# Fitting a minibinder to a bacterial acetyltransferase

The binder covers a surface of a bacterial acetyltransferase built largely from loops, where aromatic and aliphatic side chains lie among polar and charged ones. Every structure and every effect on binding described here is computed rather than measured.

Target sequence: MARLVIFGAGDIARLAHFYFRTDSSYEVVAFVVDPEFRTGDTFDGLPLVDTSALARHFPPDTHALFVAMSYQRMNRVRADKYRRMKEGGYTLASYISSRCTYLSEQAPGDNCLILEDNTIQPFVTIGNDVTLWSGNHIGHDSTIEDHCFISSHVVVSGHVRVRSYCFIGVNATLRNGIEIAPATLVGAGAVVMKSTREKEVYLADRAKPFAKNSDQIEP

Starting binder, 92 residues: DEDEEEFKKAAKKIRKAGEKLLKYLKKKHEKAIEESEDEEEKEELRKEYEERAKSIKEYTEDQIGAAYTSIYFGIEGSQHNDPLSLVDRNLN

In silico complex, binder last:
């Protein structure tokens, strides 16, 4: 088994440990964080080292790495660590669930996390450091560029280009043929019908309680 | 209003977690300074401490910003994303 070190000590790191341990050919052997965030010797039952000790304990010629970070600052925090780890000589692993319906003949890039129940239709291109949470549909001929974070149950229609650093919230829908410009934020449940401009934010309205309870109305 | 109250509670918890981590870093720094007999080493330790403290403060502000966005704009990008998770886990 190839050996894997996970960068991070939060929820995504713990989840990545589960997925890599149970559904990959990697053996997860340690976690790593920056020194200021290391407050103990272990995380999730494995050794926890800091970045100053990483290469000494887990050299890049015998260990792959996975950067298990979220979407802070429109994915730039994760992207920065991704670049630093590659500059350190590490091969960055990707995880693709065995329960993903992956119909594209192009493999995704490195440091991807692609969870269960994703449908990746033919002719889809997925770049580096892309996170697809559970249950998305990525329509034929679409592109997901580097450093995107796509939540659960998103519909990316056919011929959609999701540019770098985008965040797409749970249950959002992207109409066919549009471009989602770099660093666009699409909030949960939003339906995007037109191409966006860089750094735009799209929000759906939130549900509000109705004045009557369910005993007072008939569906 | 209820969104403002929810944000204030989240921000308070995040600041407390950040302060706890800063105190932990400070204790480690002070111990390292006391154990050193080399003034050049002490100066290097002070520079490292200042840089790491800045990193924790920036991380804390980033998490407060994420909480604000989640609460006021209803962005539920991931049910797994807990703004306190990394700091609380390492200290608890």
């Amino acid at each position: 088994m190839a050996r894997l070190v996970i960068f991070g000590a939060g929820d995504i790191a713990r989840l990545a440990h589960f997925y890599f341990r149970t559904d990959s050919s990697y053996e997860v052997v340690a976690f790593v964080v920056d020194p200021e965030f290391r407050t103990g010797d272990t995380f999730d039952g494995l050794p926890l080292v800091d970045t100053s000790a990483l290469a000494r304990h887990f050299p890049p010629d015998t260990h792959a790495l996975f950067v298990a970070m979220s979407y802070q600052r429109m994915n730039r925090v994760r992207a920065d660590k991704y670049r630093r780890m590659k500059e350190g000589g590490y091969t960055l692993a990707s995880y693709i669930s065995s329960r993903c319906t992956y119909l594209s003949e192009q493999a995704p890039g490195d440091n991807c996390l692609i969870l269960e129940d994703n449908t990746i239709q033919p002719f889809v291109t997925i770049g580096n450091d892309v996170t697809l949470w559970s249950g998305n549909h990525i329509g034929h001929d679409s592109t997901i560029e580097d450093h995107c974070f796509i939540s659960s149950h998103v519909v990316v229609s056919g011929h959609v280009r999701v540019r770098s650093y985008c965040f797409i919230g749970v249950n959002a829908t992207l109409r066919n043929g549009i471009e989602i410009a770099p660093a666009t934020l699409v909030g949960a449940g939003a339906v995007v019908m037109k191409s966006t401009r860089e750094k735009e934010v799209y929000l759906a309205d939130r549900a509000k309680p109705f004045a009557k309870n369910s005993d007072q109305i008939e569906p | 209003d209820e969104d403002e109250e929810e944000f204030k509670k989240a921000a308070k918890k995040i600041r407390k977690a950040g302060e706890k981590l800063l105190k932990y870093l400070k204790k480690k720094h002070e111990k390292a300074i006391e154990e050193s007999e080399d003034e050049e080493e002490k100066e290097e330790l002070r520079k490292e401490y200042e840089e790491r403290a800045k990193s924790i403060k920036e991380y804390t502000e980033d998490q407060i910003g994420a909480a604000y966005t989640s609460i006021y704009f209803g962005i539920e990008g991931s049910q797994h994303n807990d703004p306190l998770s990394l700091v609380d886990r390492n200290l608890n």

Each round alters the parent sequence, the best design so far. Target residues are labelled as such, and all others belong to the binder.

## Helix and loop contacts across the site

Round 1 changes leucine 21 to phenylalanine and leucine 86 to tyrosine, and the variant is predicted to bind more weakly. In helix 1, Phe21 keeps target Phe37 and adds target Thr39. In helix 3, Tyr86 leaves target Ala9 and only grazes target Phe37. The lost packing may outweigh the gain, though either ring could be responsible.

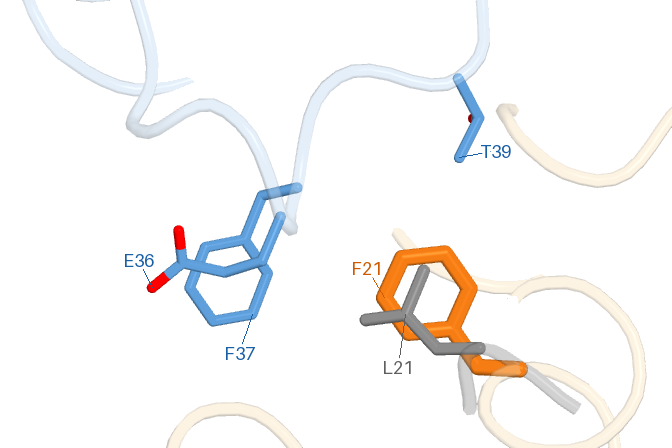
Leucine 21 to phenylalanine beside target Phe37 and Thr39, with the old side chain gray, the new one orange and target residues blue. Each close-up shows one of several predicted models, with close polar atoms joined by dashes; a bond that most other predictions lack is treated as absent in the text.

Round 2 changes glycine 77 to proline and asparagine 90 to tyrosine; predicted binding is far weaker. Gly77 has no stable contact in the parent sequence, while Asn90 rests on target Thr39. The variant cannot be placed reliably. Proline may restrict the binder's loop, or tyrosine may crowd helix 3 against the target.

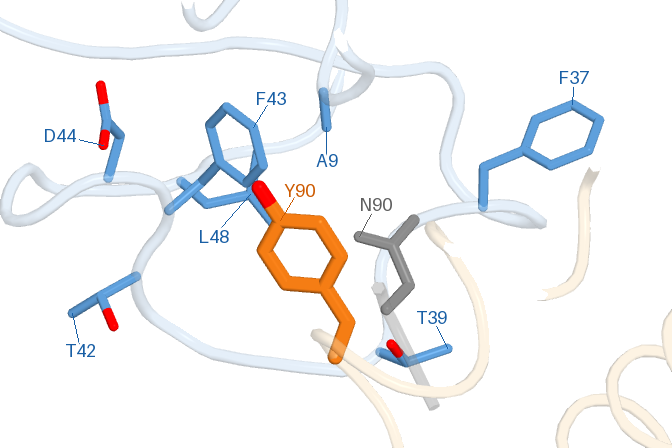
Asparagine 90 to tyrosine, overlaid on the earlier pose, near target Phe37, Thr39 and Phe43.

With aspartate 3 to glutamate and tyrosine 24 to histidine, round 3 is predicted to bind about as tightly as before. Helix 1 loses its salt bridge to target Arg206 and most of its contact with target Thr39. These losses do not explain the unchanged result, and neither change is kept.

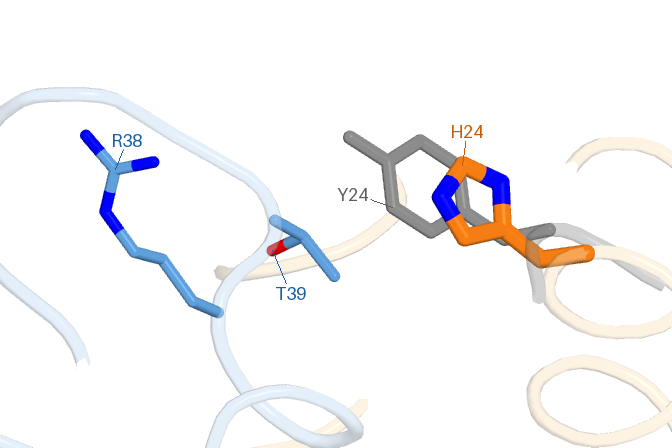
Tyrosine 24 to histidine beside target Arg38 and Thr39.

Round 4, arginine 52 to lysine, leaves predicted binding about the same. Both long, positive side chains lie against target Pro35 and Glu36, which may make them interchangeable in helix 2. Elsewhere, His80 loses target Ile12. Arginine stays.

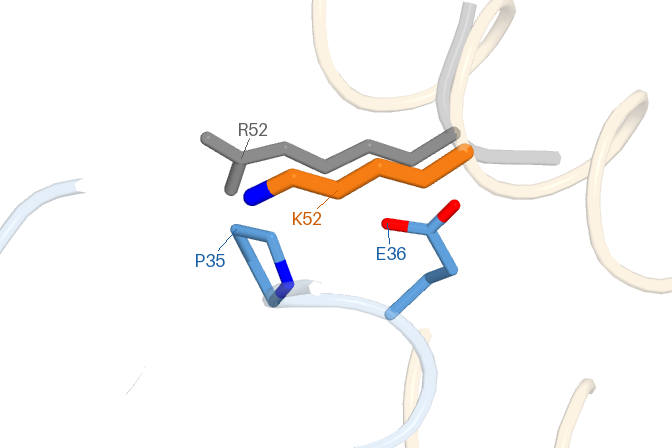
Arginine 52 to lysine beside target Pro35 and Glu36.

Round 5 combines aspartate 62 to glutamine with isoleucine 75 to methionine and is predicted to bind far more weakly. In the parent sequence, Asp62 forms a salt bridge with target Arg73, and the loop residue Ile75 meets target Phe167 and Leu185. Removing the charge or reshaping the hydrophobic contact could hurt, but no dependable model of the variant complex emerges.

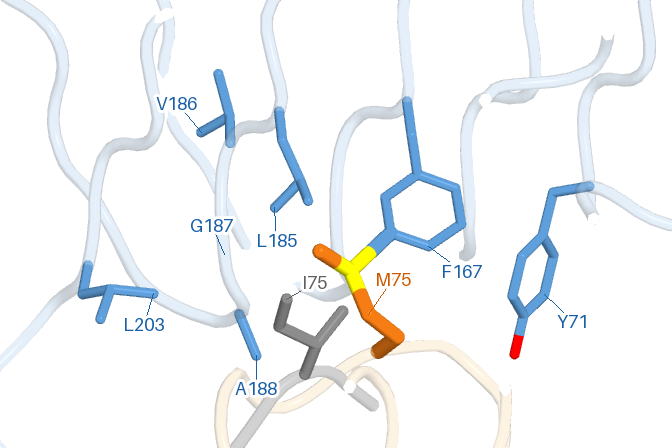
Isoleucine 75 to methionine near target Phe167 and Leu185.

In round 6, aspartate 62 to lysine and leucine 86 to tryptophan give far weaker predicted binding. Lysine could repel target Arg73, the aspartate's partner, and tryptophan may be too large for the leucine's place against target Ala9. Both are inferences, since the variant's position is uncertain.

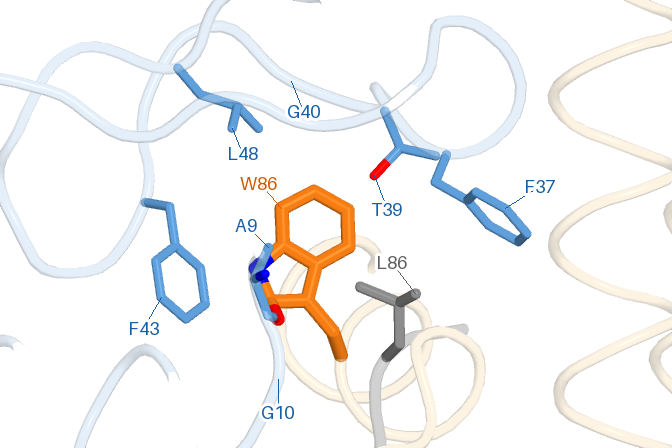
Leucine 86 to tryptophan near target Ala9, Phe37 and Phe43.

Round 7 changes tyrosine 59 to proline and glutamate 76 to glycine, and the result is predicted to bind far more weakly. Tyr59 normally lies against target Phe37, while Glu76 skims target Ser151 and Val170. The new contacts cannot be assigned. Proline is a plausible cause, since it removes both the aromatic ring and a backbone hydrogen bond donor from helix 2, but glycine may also loosen the loop.

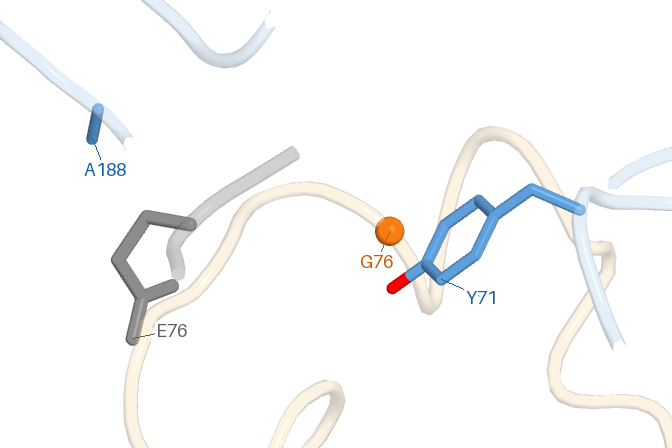
Glutamate 76 to glycine, overlaid on the earlier pose, near target Tyr71 and Ala188.

## The end of helix 2 and target Leu185

Round 8 changes threonine 69 to isoleucine, and the design is predicted to bind more tightly. Threonine has no lasting partner, whereas isoleucine reaches target Leu185, so replacing a hydroxyl with hydrocarbon probably suits this nonpolar patch. Along helix 2, Ile56 gains target Phe37, and Asp62 and Ala66 gain target Gln72, although Ile75, His80 and Leu86 lose some packing. Ile69 enters the parent sequence.

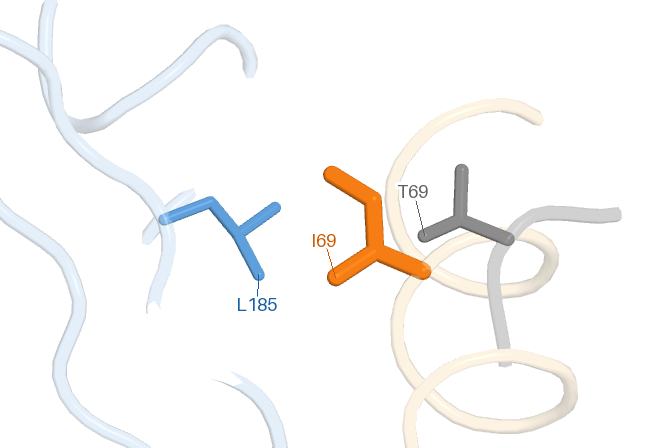
Threonine 69 to isoleucine beside target Leu185.

After phenylalanine 73 to glycine in round 9, predicted binding is essentially unchanged. The ring's packing against target Leu185, Val201 and Leu203 disappears, and the backbone hydrogen bond shifts from target Ala188 to target Val170. New contacts, including a hydrogen bond from Tyr59 to target Gln72, may compensate. Phe73 stays.

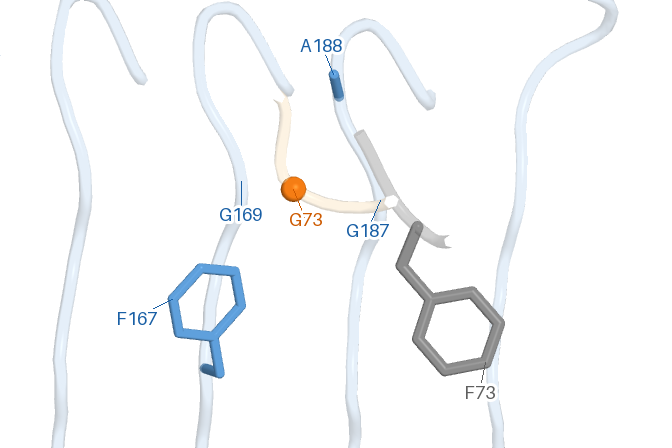
Phenylalanine 73 to glycine, with the old binder overlaid on the new pose, near target Phe167, Gly187 and Ala188.

## Around target Arg73, Arg206 and Thr39

Round 10 pairs aspartate 62 to glutamate with serine 78 to threonine and is predicted to bind more weakly. Asp62 now lies against target Gln72 and Arg73. Glu62 trades the former for target Val77 and forms a salt bridge with the latter. Thr78 turns a glancing contact with target Tyr71 into a hydrogen bond. These apparent gains leave the decline unexplained.

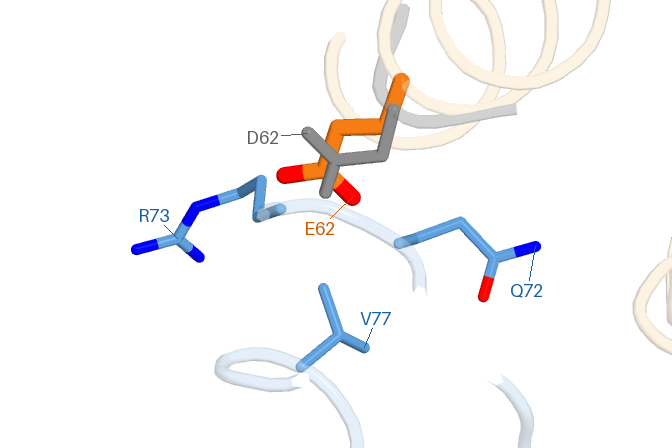
Aspartate 62 to glutamate beside target Gln72, Arg73 and Val77.

Aspartate 3 to glycine and leucine 86 to isoleucine, in round 11, make little difference to predicted binding. The salt bridge to target Arg206 goes, as do Leu86's faint contacts with target Ala9, Gly10 and Phe43. As in round 3, the bridge looks dispensable. Neither change is carried forward.

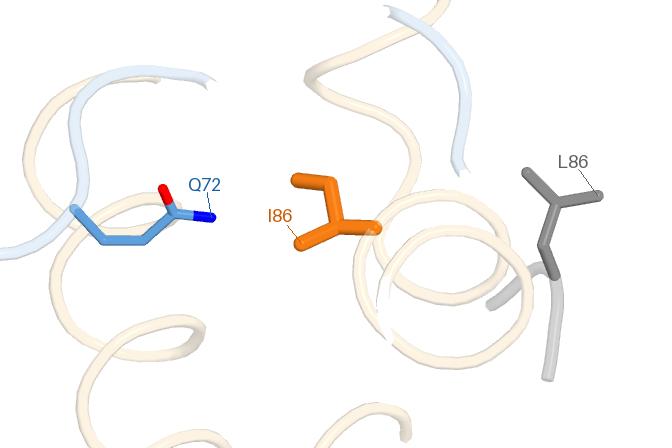
Leucine 86 to isoleucine, with the old binder overlaid on the new pose and target Gln72 drawn.

Round 12 changes tyrosine 24 to leucine, and the variant is predicted to bind more weakly. Tyrosine rests against target Thr39, which leucine hardly reaches. Histidine also makes little contact in round 3, without a penalty, so lost packing is an incomplete explanation. A flat ring may suit this position.

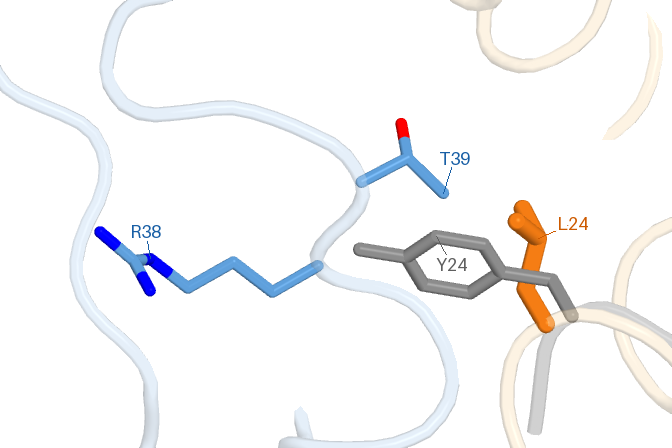
Tyrosine 24 to leucine beside target Arg38 and Thr39.

## Around target Gln72 and Phe37

With aspartate 3 to leucine and glutamine 63 to serine, round 13 is predicted to bind more tightly. Leu3 replaces the salt bridge to target Arg206 with packing. Ser63 keeps the hydrogen bond to target Gln72 with less bulk, perhaps making room for Tyr59, which now hydrogen bonds to that residue and also reaches target Val77. Both changes join the parent sequence, and their effects cannot be separated.

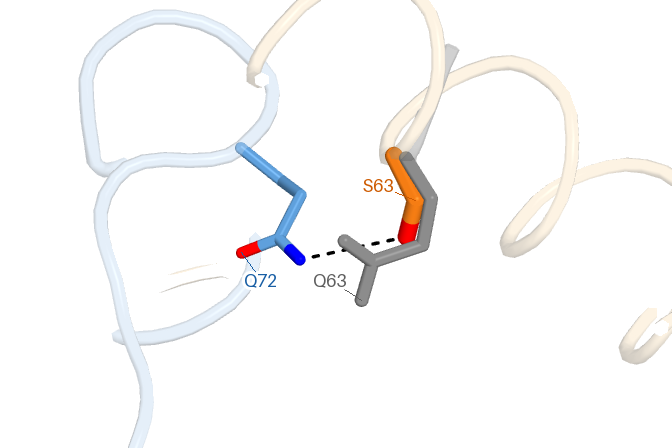
Glutamine 63 to serine beside target Gln72.

Round 14 changes tyrosine 59 to phenylalanine and isoleucine 75 to glycine, giving tighter predicted binding. Phe59 gives up the hydrogen bond but still packs against target Phe37, Gln72 and Val77, and adds target Met69, a largely nonpolar setting. Gly75 loses the isoleucine's contact with target Ala188 but may let the loop settle: Gly74 gains a backbone hydrogen bond to target Val170, and Glu76 meets target Trp133. Either change could account for the gain, and both are kept.

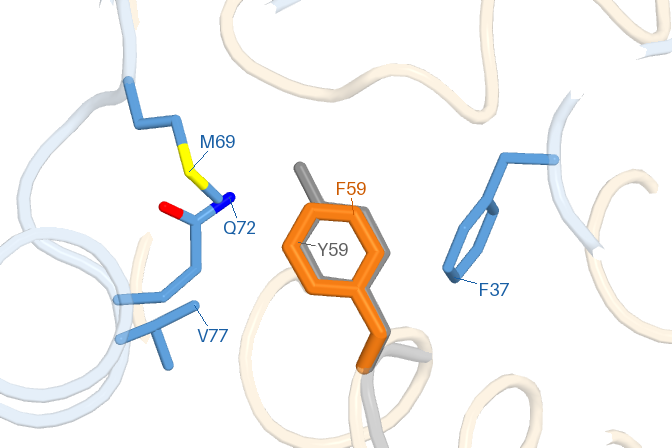
Tyrosine 59 to phenylalanine among target Phe37, Met69, Gln72 and Val77.

Round 15, tyrosine 24 to tryptophan with arginine 52 to methionine, is predicted to bind about as tightly as the parent sequence. Trp24 keeps target Thr39 and adds target Arg38. Met52 covers target Pro35 and Glu36 as arginine does, suggesting that length matters more than charge here. Neither is adopted.

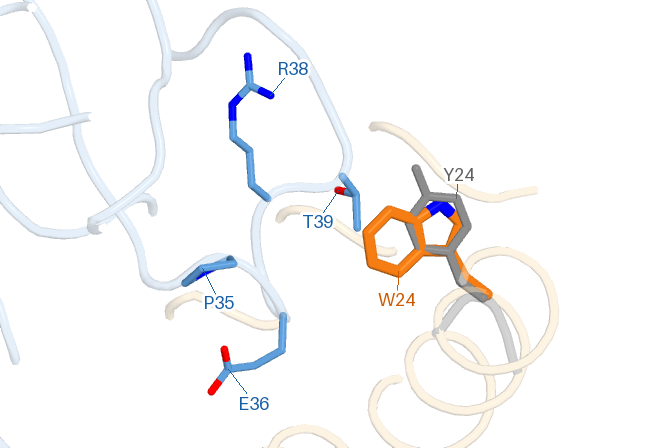
Tyrosine 24 to tryptophan near target Arg38 and Thr39.

In round 16, serine 63 to asparagine and alanine 66 to leucine leave predicted binding much the same. Asn63 preserves the hydrogen bond to target Gln72. Leu66 keeps target Tyr71 and Gln72 and adds target Ser70, but Phe59 loses target Gln72, possibly offsetting the gain. The parent sequence stands.

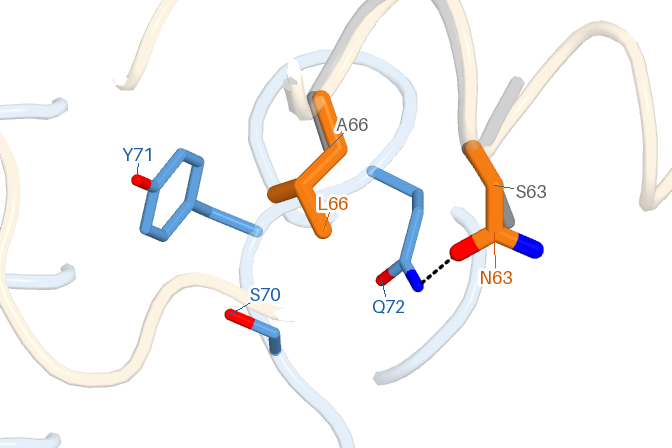
Serine 63 to asparagine and alanine 66 to leucine beside target Ser70, Tyr71 and Gln72.

## The whole interface

The best design comes from round 14 and carries Leu3, Phe59, Ser63, Ile69 and Gly75. It is predicted to bind far more tightly than the start, with a confidently modelled interface.

Final sequence: DELEEEFKKAAKKIRKAGEKLLKYLKKKHEKAIEESEDEEEKEELRKEYEERAKSIKEFTEDSIGAAYISIYFGGEGSQHNDPLSLVDRNLN

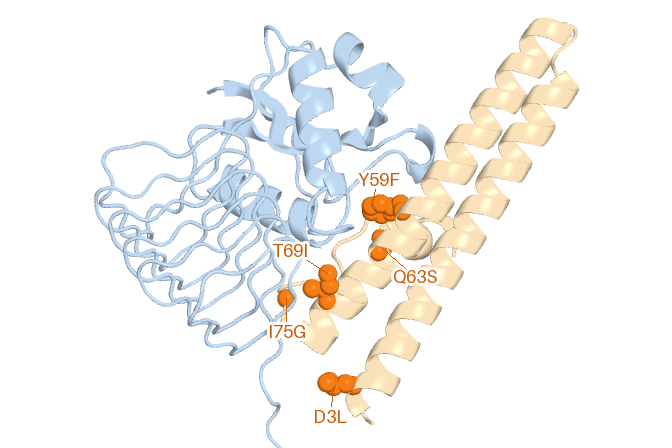
The final complex, with the target pale blue, the binder pale orange and side chains that differ from the start as orange spheres.

The predictions favor an interface carried by helix 2: a nonpolar ring at 59 against target Phe37 and Met69, a compact hydrogen bonding side chain at 63 for target Gln72, and a hydrophobic one at 69 for target Leu185. Alongside Phe59, they favor glycine at 75, in a loop that meets target Trp133 and Val170. A ring appears preferable at 24, while positions 3, 52 and 73 are more tolerant.

They disfavor leucine at 24. Evidence from paired changes, which is less certain, also argues against proline at 59 or 77, large aromatics at 21, 86 or 90, and replacing Asp62 beside target Arg73.